Designing a nanobody against a nematode thioredoxin

The target was thioredoxin from Strongyloidea, a small redox protein with a conserved pair of active-site cysteines.

Target sequence: VIVSVIQVINSTSPVVVDFHADWCGPCRTLGPRLEEKVSGRNGAVLMAKINIDQAGELAMDYGVTAVPTVMSFKNGERIGMFTGVISDDEIDDFLDDAVNH

The binder was a nanobody of 121 residues, numbered here sequentially along the chain.

Starting design: QVQLQESGGGLEQPGGSLRLSCATSGVTWELDRMGWYRQAPGKQRELVATFNFDGKENYADFVEGRFTISRDNAKNTVYLQMNGLRPEDTAVYYCHAALDNRGVKIYELYWGQGTQVTVSS

Predicted complex (target, then binder):
Amino acid sequence: VIVSVIQVINSTSPVVVDFHADWCGPCRTLGPRLEEKVSGRNGAVLMAKINIDQAGELAMDYGVTAVPTVMSFKNGERIGMFTGVISDDEIDDFLDDAVNH
Amino acid sequence: QVQLQESGGGLEQPGGSLRLSCATSGVTWELDRMGWYRQAPGKQRELVATFNFDGKENYADFVEGRFTISRDNAKNTVYLQMNGLRPEDTAVYYCHAALDNRGVKIYELYWGQGTQVTVSS
Repeated sequence: VIVSVIQVINSTSPVVVDFHADWCGPCRTLGPRLEEKVSGRNGAVLMAKINIDQAGELAMDYGVTAVPTVMSFKNGERIGMFTGVISDDEIDDFLDDAVNH
Repeated sequence: QVQLQESGGGLEQPGGSLRLSCATSGVTWELDRMGWYRQAPGKQRELVATFNFDGKENYADFVEGRFTISRDNAKNTVYLQMNGLRPEDTAVYYCHAALDNRGVKIYELYWGQGTQVTVSS
């Protein structure tokens, strides 16, 4: 639900947002790995997914110019961002930074 | 540098037709996804029609067979033939491209400036 995604982004808890598209092969590689790592942190970080074909204006509002793009937020403020498929260690660092922010 | 320029919008009566054009540069047809999106006032931008990376056409359900996407590689132009226009088709129509950048495992996203389509009785 679009309203639910916006509420999650504005959460006081850290949130990671995966901007993706169904036709995007790298997105299908990154998504499950990110989901697994978020799940492994026992609620310390929340995750939302935004399909750019269904919510393109929202993606543009957040400055997304490539997929996959992952952004982290806390209290509605962006903490970090990466694009493309990065290593497991880099994903871990990204999530840890969001949790410890 | 990728550039997208739309044209062909305008005012039309219900049941009428329009053909939108998108002049493109810097896009490689074999590897790119291209298409048309639209945004009505107060609504989110939504997919209308695309050429997928395999060259197959894809249409949103609301199109209901009324629109046809096509391309002319000699002119570097993508078209949207819009038939059976309805008032709810009123929107700004945007050309969109996704460019495969395999070096960094991303698709770069590009948009045109938009062309207004208005359908009123």

The site on the target lay around the active-site residues W23, C24 and P26. It took in the loops bearing I52 and D53, T65 to V67, and G84 and V85, along with T83 on a strand and E57 and M60 on a helix. The nanobody met it with its three CDR loops and part of its framework.

All structures and effects on binding were computed, and none was tested by experiment. Each candidate was made by mutating the current lead, the best design up to that point, and was compared with it.

1. The first mutation was Y to A at position 107 in CDR3, where tyrosine had rested against the target's W23, C24 and P26 and formed a backbone hydrogen bond with V67. Taken on its own, it was predicted to disfavor binding. Alanine kept that bond and the W23 contact but no longer reached C24 or P26, and neighboring contacts shifted. The ring had probably been covering surface that a methyl group could not.

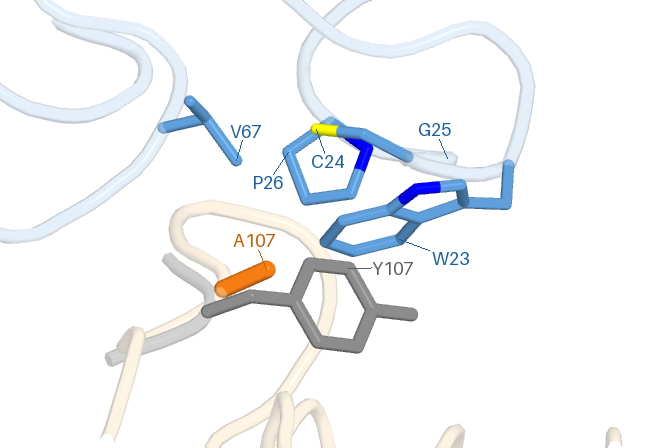
Y to A at position 107, with the old side chain in gray, the new one in orange, and target residues including W23, C24, P26 and V67 in blue. Here and below, any dashes link polar atoms that lie close in one sampled model; the text goes by what most predictions agree on, which may be fewer bonds.

2. This candidate combined R to Y at position 33 in CDR1 with F to L at position 53 in CDR2. Both original residues touched the target's W23, and the arginine also formed a salt bridge with its D53. The pair underperformed the current lead in the prediction. Tyrosine stayed on W23 without the salt bridge, while leucine only grazed W23. Either loss could have been responsible.

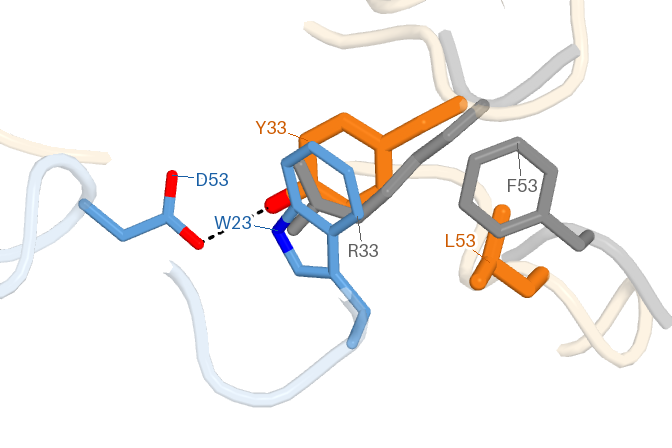
R to Y at position 33 and F to L at position 53, near the target's W23 and D53.

3. Two CDR3 mutations came together, K to Q at position 105 and I to L at position 106. Lysine had lain against the target's P26 and V85, and isoleucine against A66 and T83. Predicted affinity rose above that of the current lead, and both mutations were carried forward. Glutamine kept the lysine's contacts and added a backbone hydrogen bond with V85, while leucine touched T83 and G84. The loop may have settled better along this stretch, even though the binder's R33 lost its salt bridge. Neither mutation could be credited separately.

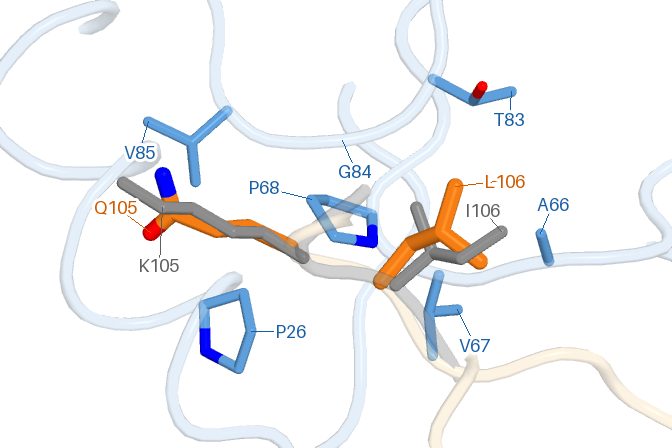
K to Q at position 105 and I to L at position 106, near the target's P26, A66, T83, G84 and V85.

4. R to L at position 33 was paired with Y to V at position 107. Arginine had touched the target's W23, and tyrosine had covered W23, C24 and P26 and bonded to the V67 backbone. The computed verdict was a loss. Both replacements kept those contacts, but the binder's F53 left W23 and its Q105 left P26. The fit around the active site may have loosened, through either mutation or both.

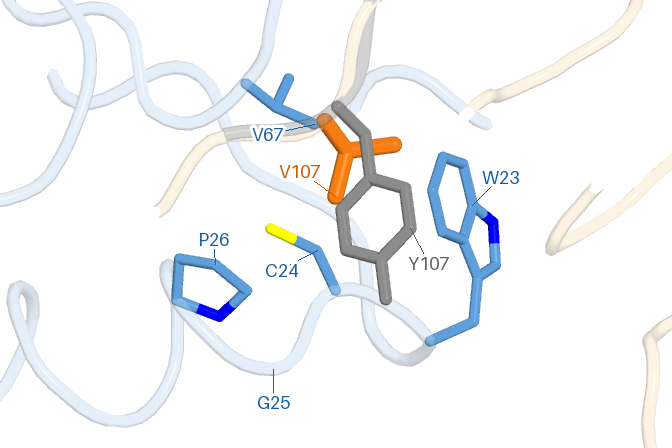
Y to V at position 107, near the target's W23, C24, P26 and V67.

5. Next came D to L at position 100, a CDR3 residue with no lasting contact with the target. Binding rose, according to the model, and this candidate became the current lead. Leucine made no lasting contact either, but the binder's V104 gained a backbone hydrogen bond with the target's V85, and its L106 now reached A66. The effect was probably indirect, through the shape of the loop or the removal of a negative charge near an acidic target.

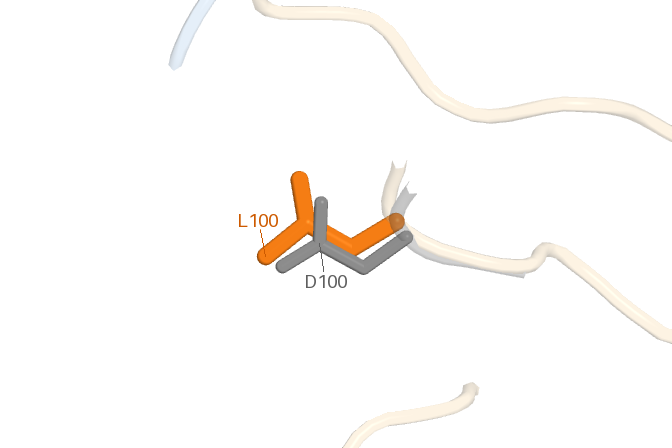
D to L at position 100, with no target residue close enough to be drawn.

6. W to L at position 29 in CDR1 was combined with F to L at position 53. Tryptophan had no stable target contact, whereas phenylalanine touched the target's W23. Taken together, the mutations appeared neutral for predicted binding and were not kept. The binder's L29 remained off the target and its L53 touched W23, so an aromatic ring seemed unnecessary at position 53. This shifted suspicion in candidate 2 toward the loss of arginine.

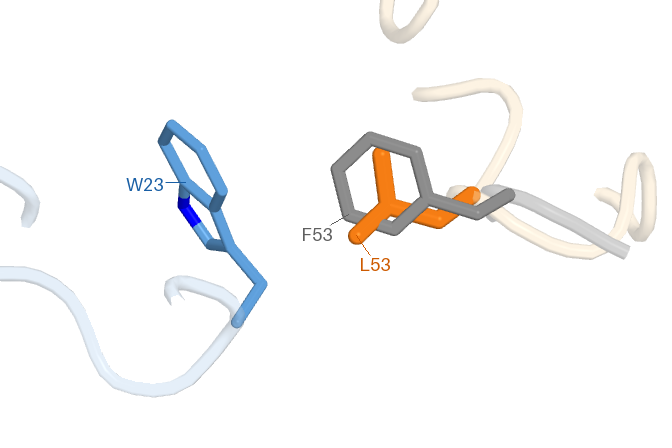
F to L at position 53, beside the target's W23.

7. The mutation was N to F at position 52 in CDR2, where asparagine had made no consistent target contact. The candidate matched the current lead in the prediction and was set aside. Phenylalanine did reach the target's W23, but several binder side chains already surrounded that residue, and another may have had little to add.

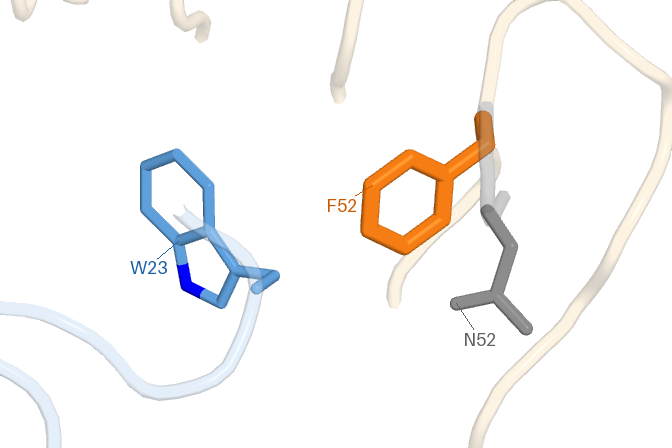
N to F at position 52, beside the target's W23.

8. This candidate carried L to Q at position 109 in CDR3. Leucine had nestled among the target's W23, I52, T65, A66 and V67, with a backbone hydrogen bond to T65. Predicted affinity sank far below that of the current lead. Glutamine held on to T65, backbone bond included, but lost the other side-chain contacts, and the binder's Q44 also lost its hold on the target. A polar amide was probably a poor occupant for this largely hydrophobic pocket, where it would have to shed water with little in return.

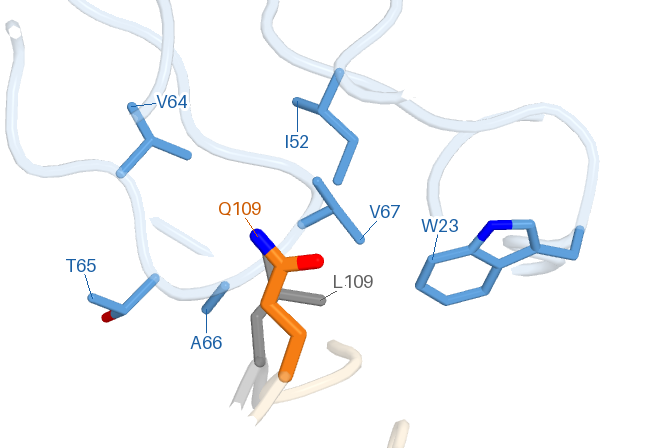
L to Q at position 109, among the target's W23, I52, T65, A66 and V67.

9. Next was V to L at position 104, whose backbone had formed a hydrogen bond with the target's V85. The computed verdict was neutral, and valine stayed. Leucine lost the bond and only brushed G84 and V85, suggesting that this bond contributed little by itself.

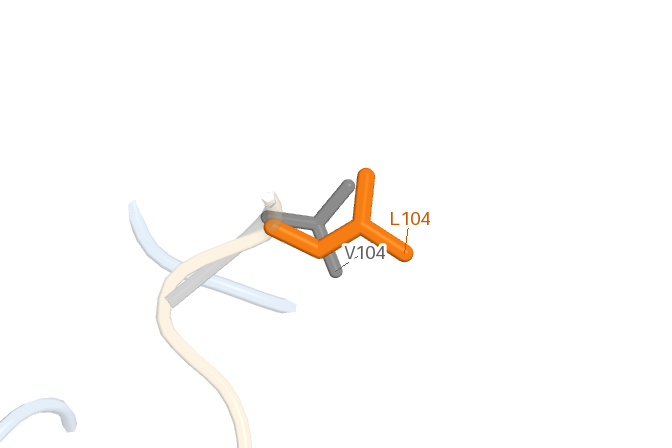
V to L at position 104, with no target residue near enough to be drawn.

10. R to P was tried at position 33, where arginine lay against the target's W23. Modeled binding dropped. Proline still touched W23, but the binder's V104 lost its bond to the target's V85, and its Q44 lost contacts with A55 and G56. Proline lacks arginine's reach and charge and also constrains the backbone, any of which might have mattered.

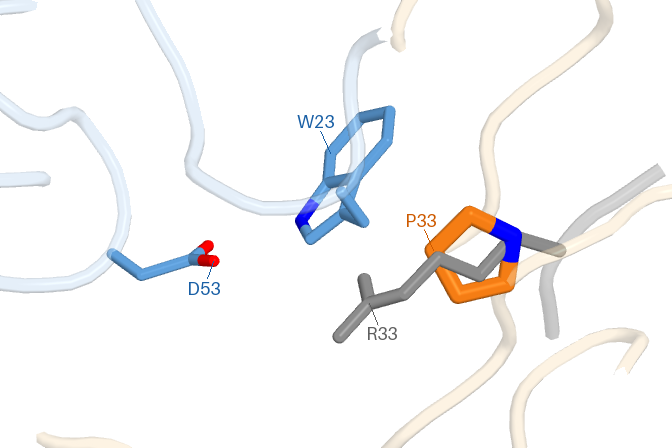
R to P at position 33, near the target's W23 and D53.

11. The mutation was Q to G at position 105, where glutamine had rested on the target's P26 and V85. On its own, it was predicted to be neutral for binding, and the current lead stood. Glycine gave up those side-chain contacts but formed a backbone hydrogen bond with V85. Either the side chain mattered little or the bond compensated for it.

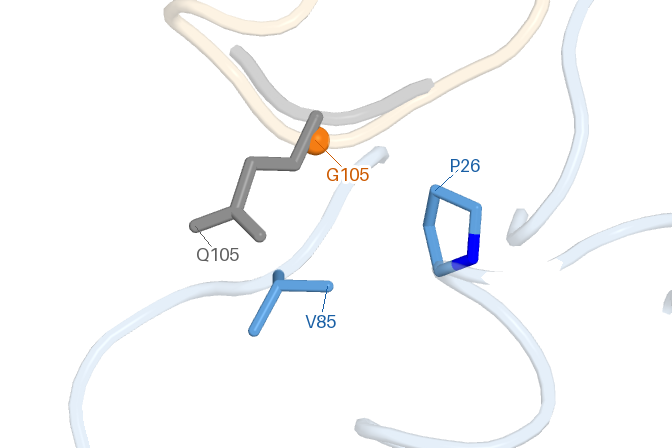
Q to G at position 105, near the target's P26 and V85.

12. This candidate had L to W at position 106, where leucine touched the target's A66, T83 and G84. It fell short of the current lead in the prediction. Tryptophan kept T83 and G84 but lost A66, and the binder's V104 no longer bonded to the target's V85. The bulky ring may have pushed the loop out of place.

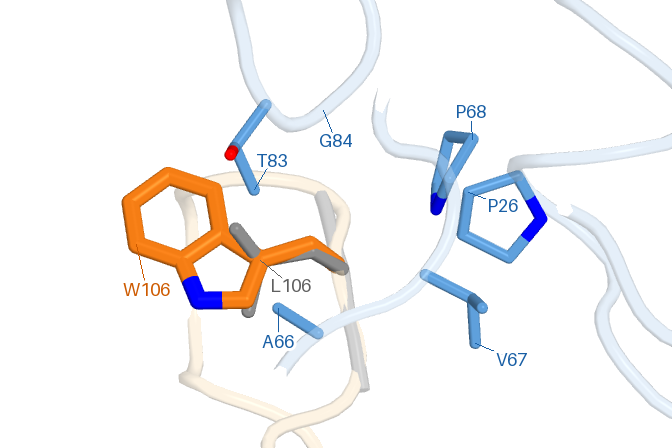
L to W at position 106, near the target's A66, T83 and G84.

13. R to I at position 33 accompanied Y to F at position 107. Both original residues touched the target's W23, and tyrosine also met C24, P26 and the V67 backbone. Predicted affinity fell far below that of the current lead. Yet the new residues retained all these contacts, and the binder's L47 even gained contact with the target's D53. The contacts did not explain the result.

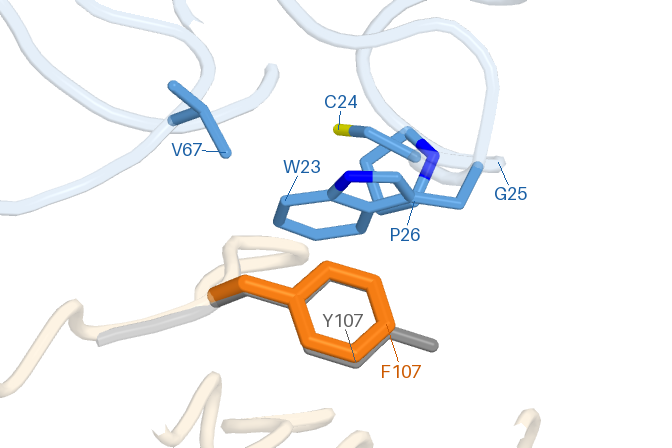
Y to F at position 107, near the target's W23, C24, P26 and V67.

14. Y to F at position 107 was then made alone, removing only the hydroxyl from the ring that covered the target's W23, C24 and P26. The computed verdict was neutral, so tyrosine stayed. Phenylalanine preserved the packing and the backbone bond with V67. The hydroxyl therefore seemed dispensable, and the large loss in candidate 13 probably came from isoleucine at position 33, alone or in combination.

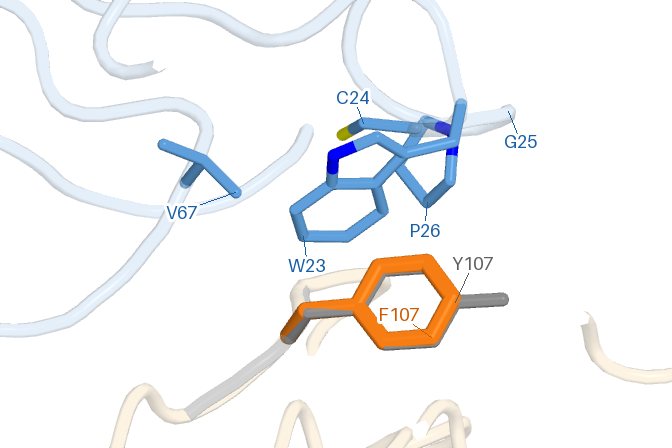
The single mutation Y to F at position 107, beside the target's W23, C24, P26 and V67.

15. Y to K at position 107 was tried with L to K at position 109. Tyrosine had covered the target's active site, and leucine had filled the pocket by I52 and V67. Modeled binding dropped steeply. The binder could not be placed reliably, so no new contacts could be read. Putting charges against two nonpolar surfaces was the likely problem, although their separate effects were unknown.

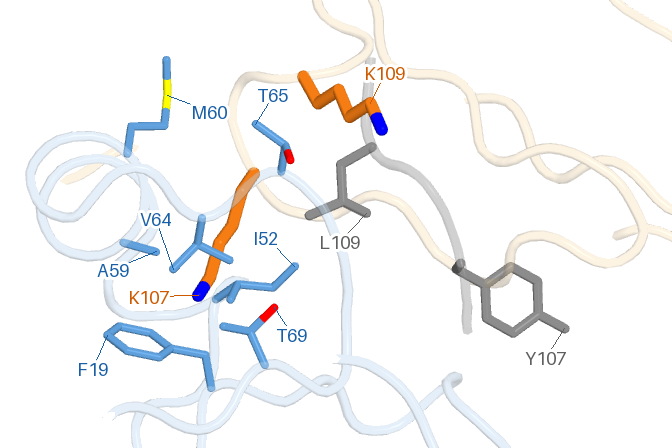
Y to K at position 107 and L to K at position 109, laid onto the earlier design's pose near the target's I52, M60, V64 and T65.

16. The mutation was Q to M at position 105, where glutamine contacted the target's P26 and V85. By itself, it appeared neutral in the prediction and was not adopted. Methionine made the same contacts. Together with the glycine result, this suggested a position tolerant of quite different sizes and polarities.

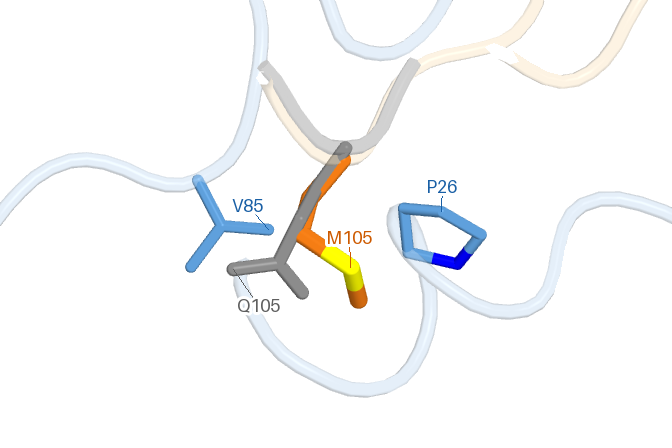
Q to M at position 105, near the target's P26 and V85.

17. This candidate replaced the ring lying over the target's W23, C24 and P26, by Y to R at position 107. It was predicted to underperform the current lead by a wide margin. Arginine kept W23, P26 and the backbone bond with V67 but lost C24. The binder's Q44 also lost contacts, while its R33 regained the salt bridge with the target's D53. A flexible, charged side chain was probably a poor substitute for an aromatic ring on this nonpolar surface.

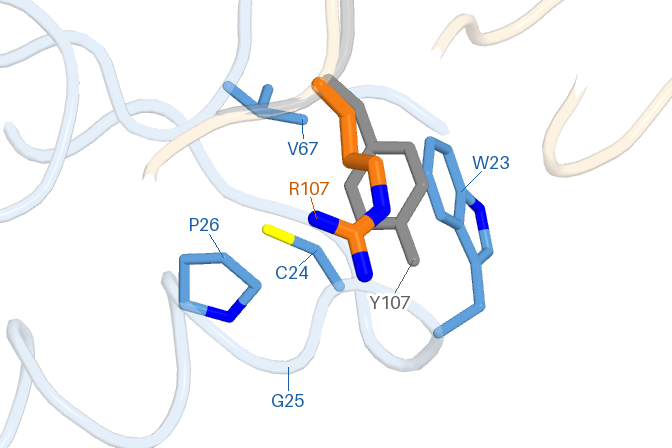
Y to R at position 107, near the target's W23, C24, P26 and V67.

18. R to L at position 33 was made alone, at the arginine touching the target's W23. Predicted affinity sank below that of the current lead, so this mutation might have accounted for the loss in candidate 4. Leucine still touched W23, and the contacts offered no direct explanation. Arginine's charge near the target's D53 may have helped even when no salt bridge was modeled.

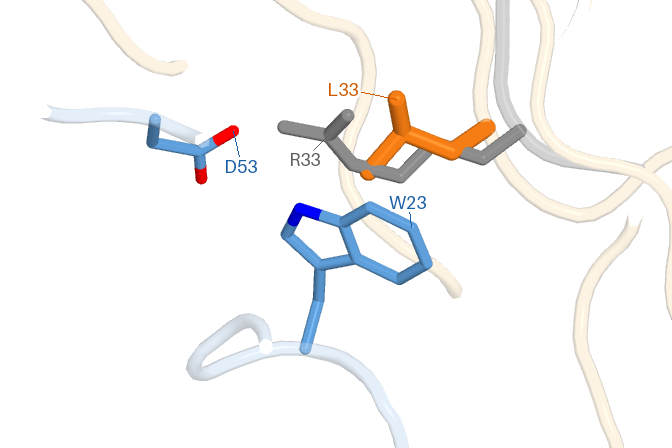
R to L at position 33, near the target's W23 and D53.

19. The mutation was F to V at position 53, where phenylalanine leaned on the target's W23. The computed verdict was a gain, and the candidate became the current lead. Valine kept the W23 contact and added none, leaving the reason uncertain. Since leucine had brought no gain in candidate 6, valine's shorter, branched shape may have fitted more comfortably beside W23.

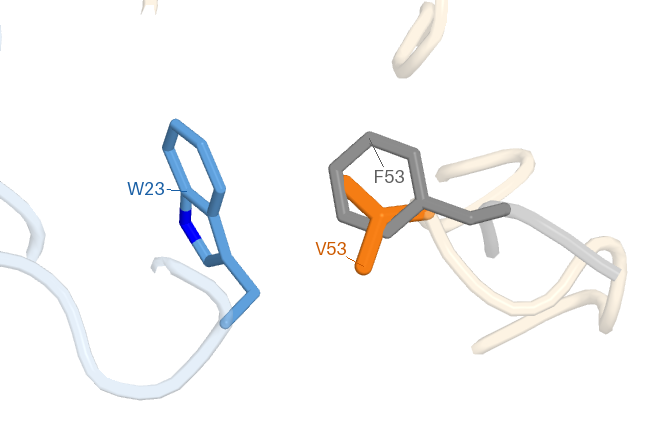
F to V at position 53, beside the target's W23.

Candidate 19 was the best design overall. It carried F to V at position 53, D to L at position 100, K to Q at position 105 and I to L at position 106. It was predicted to bind far better than the starting design, with a confidently modeled interface that included the salt bridge from the binder's R33 to the target's D53.

Final design: QVQLQESGGGLEQPGGSLRLSCATSGVTWELDRMGWYRQAPGKQRELVATFNVDGKENYADFVEGRFTISRDNAKNTVYLQMNGLRPEDTAVYYCHAALLNRGVQLYELYWGQGTQVTVSS

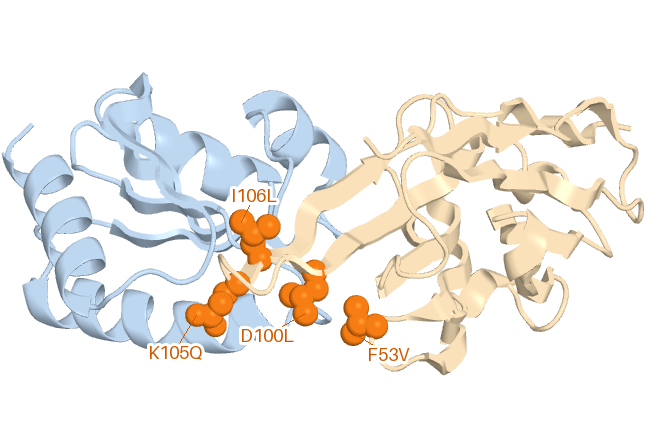
The final complex, with the target in pale blue, the binder in pale orange and the side chains that differ from the start as orange spheres.

For this target, the predictions favored a CDR3 that combined backbone hydrogen bonds to the target's T65 and V67 with close nonpolar packing. Binder position 109 called for a hydrophobic side chain, here leucine, in the pocket by the target's I52 and V67. Position 107 called for an aromatic ring, tyrosine or phenylalanine, over the target's W23, C24 and P26. Arginine was preferred at position 33, beside the target's W23 and D53, as every candidate that replaced it was predicted to bind less well. The framework residues Y37, Q39 and R45 met the target's D53, E57 and M60, respectively, but were never varied.

Around that core, the predictions favored compact valine at binder position 53, leucine over tryptophan at 106, and leucine over aspartate at 100, where it made no lasting contact. Positions 52, 104 and 105 tolerated the single mutations tried. The changes to avoid were polar or charged side chains at 109, a very small or charged one at 107, excess bulk at 106, and the loss of arginine at 33.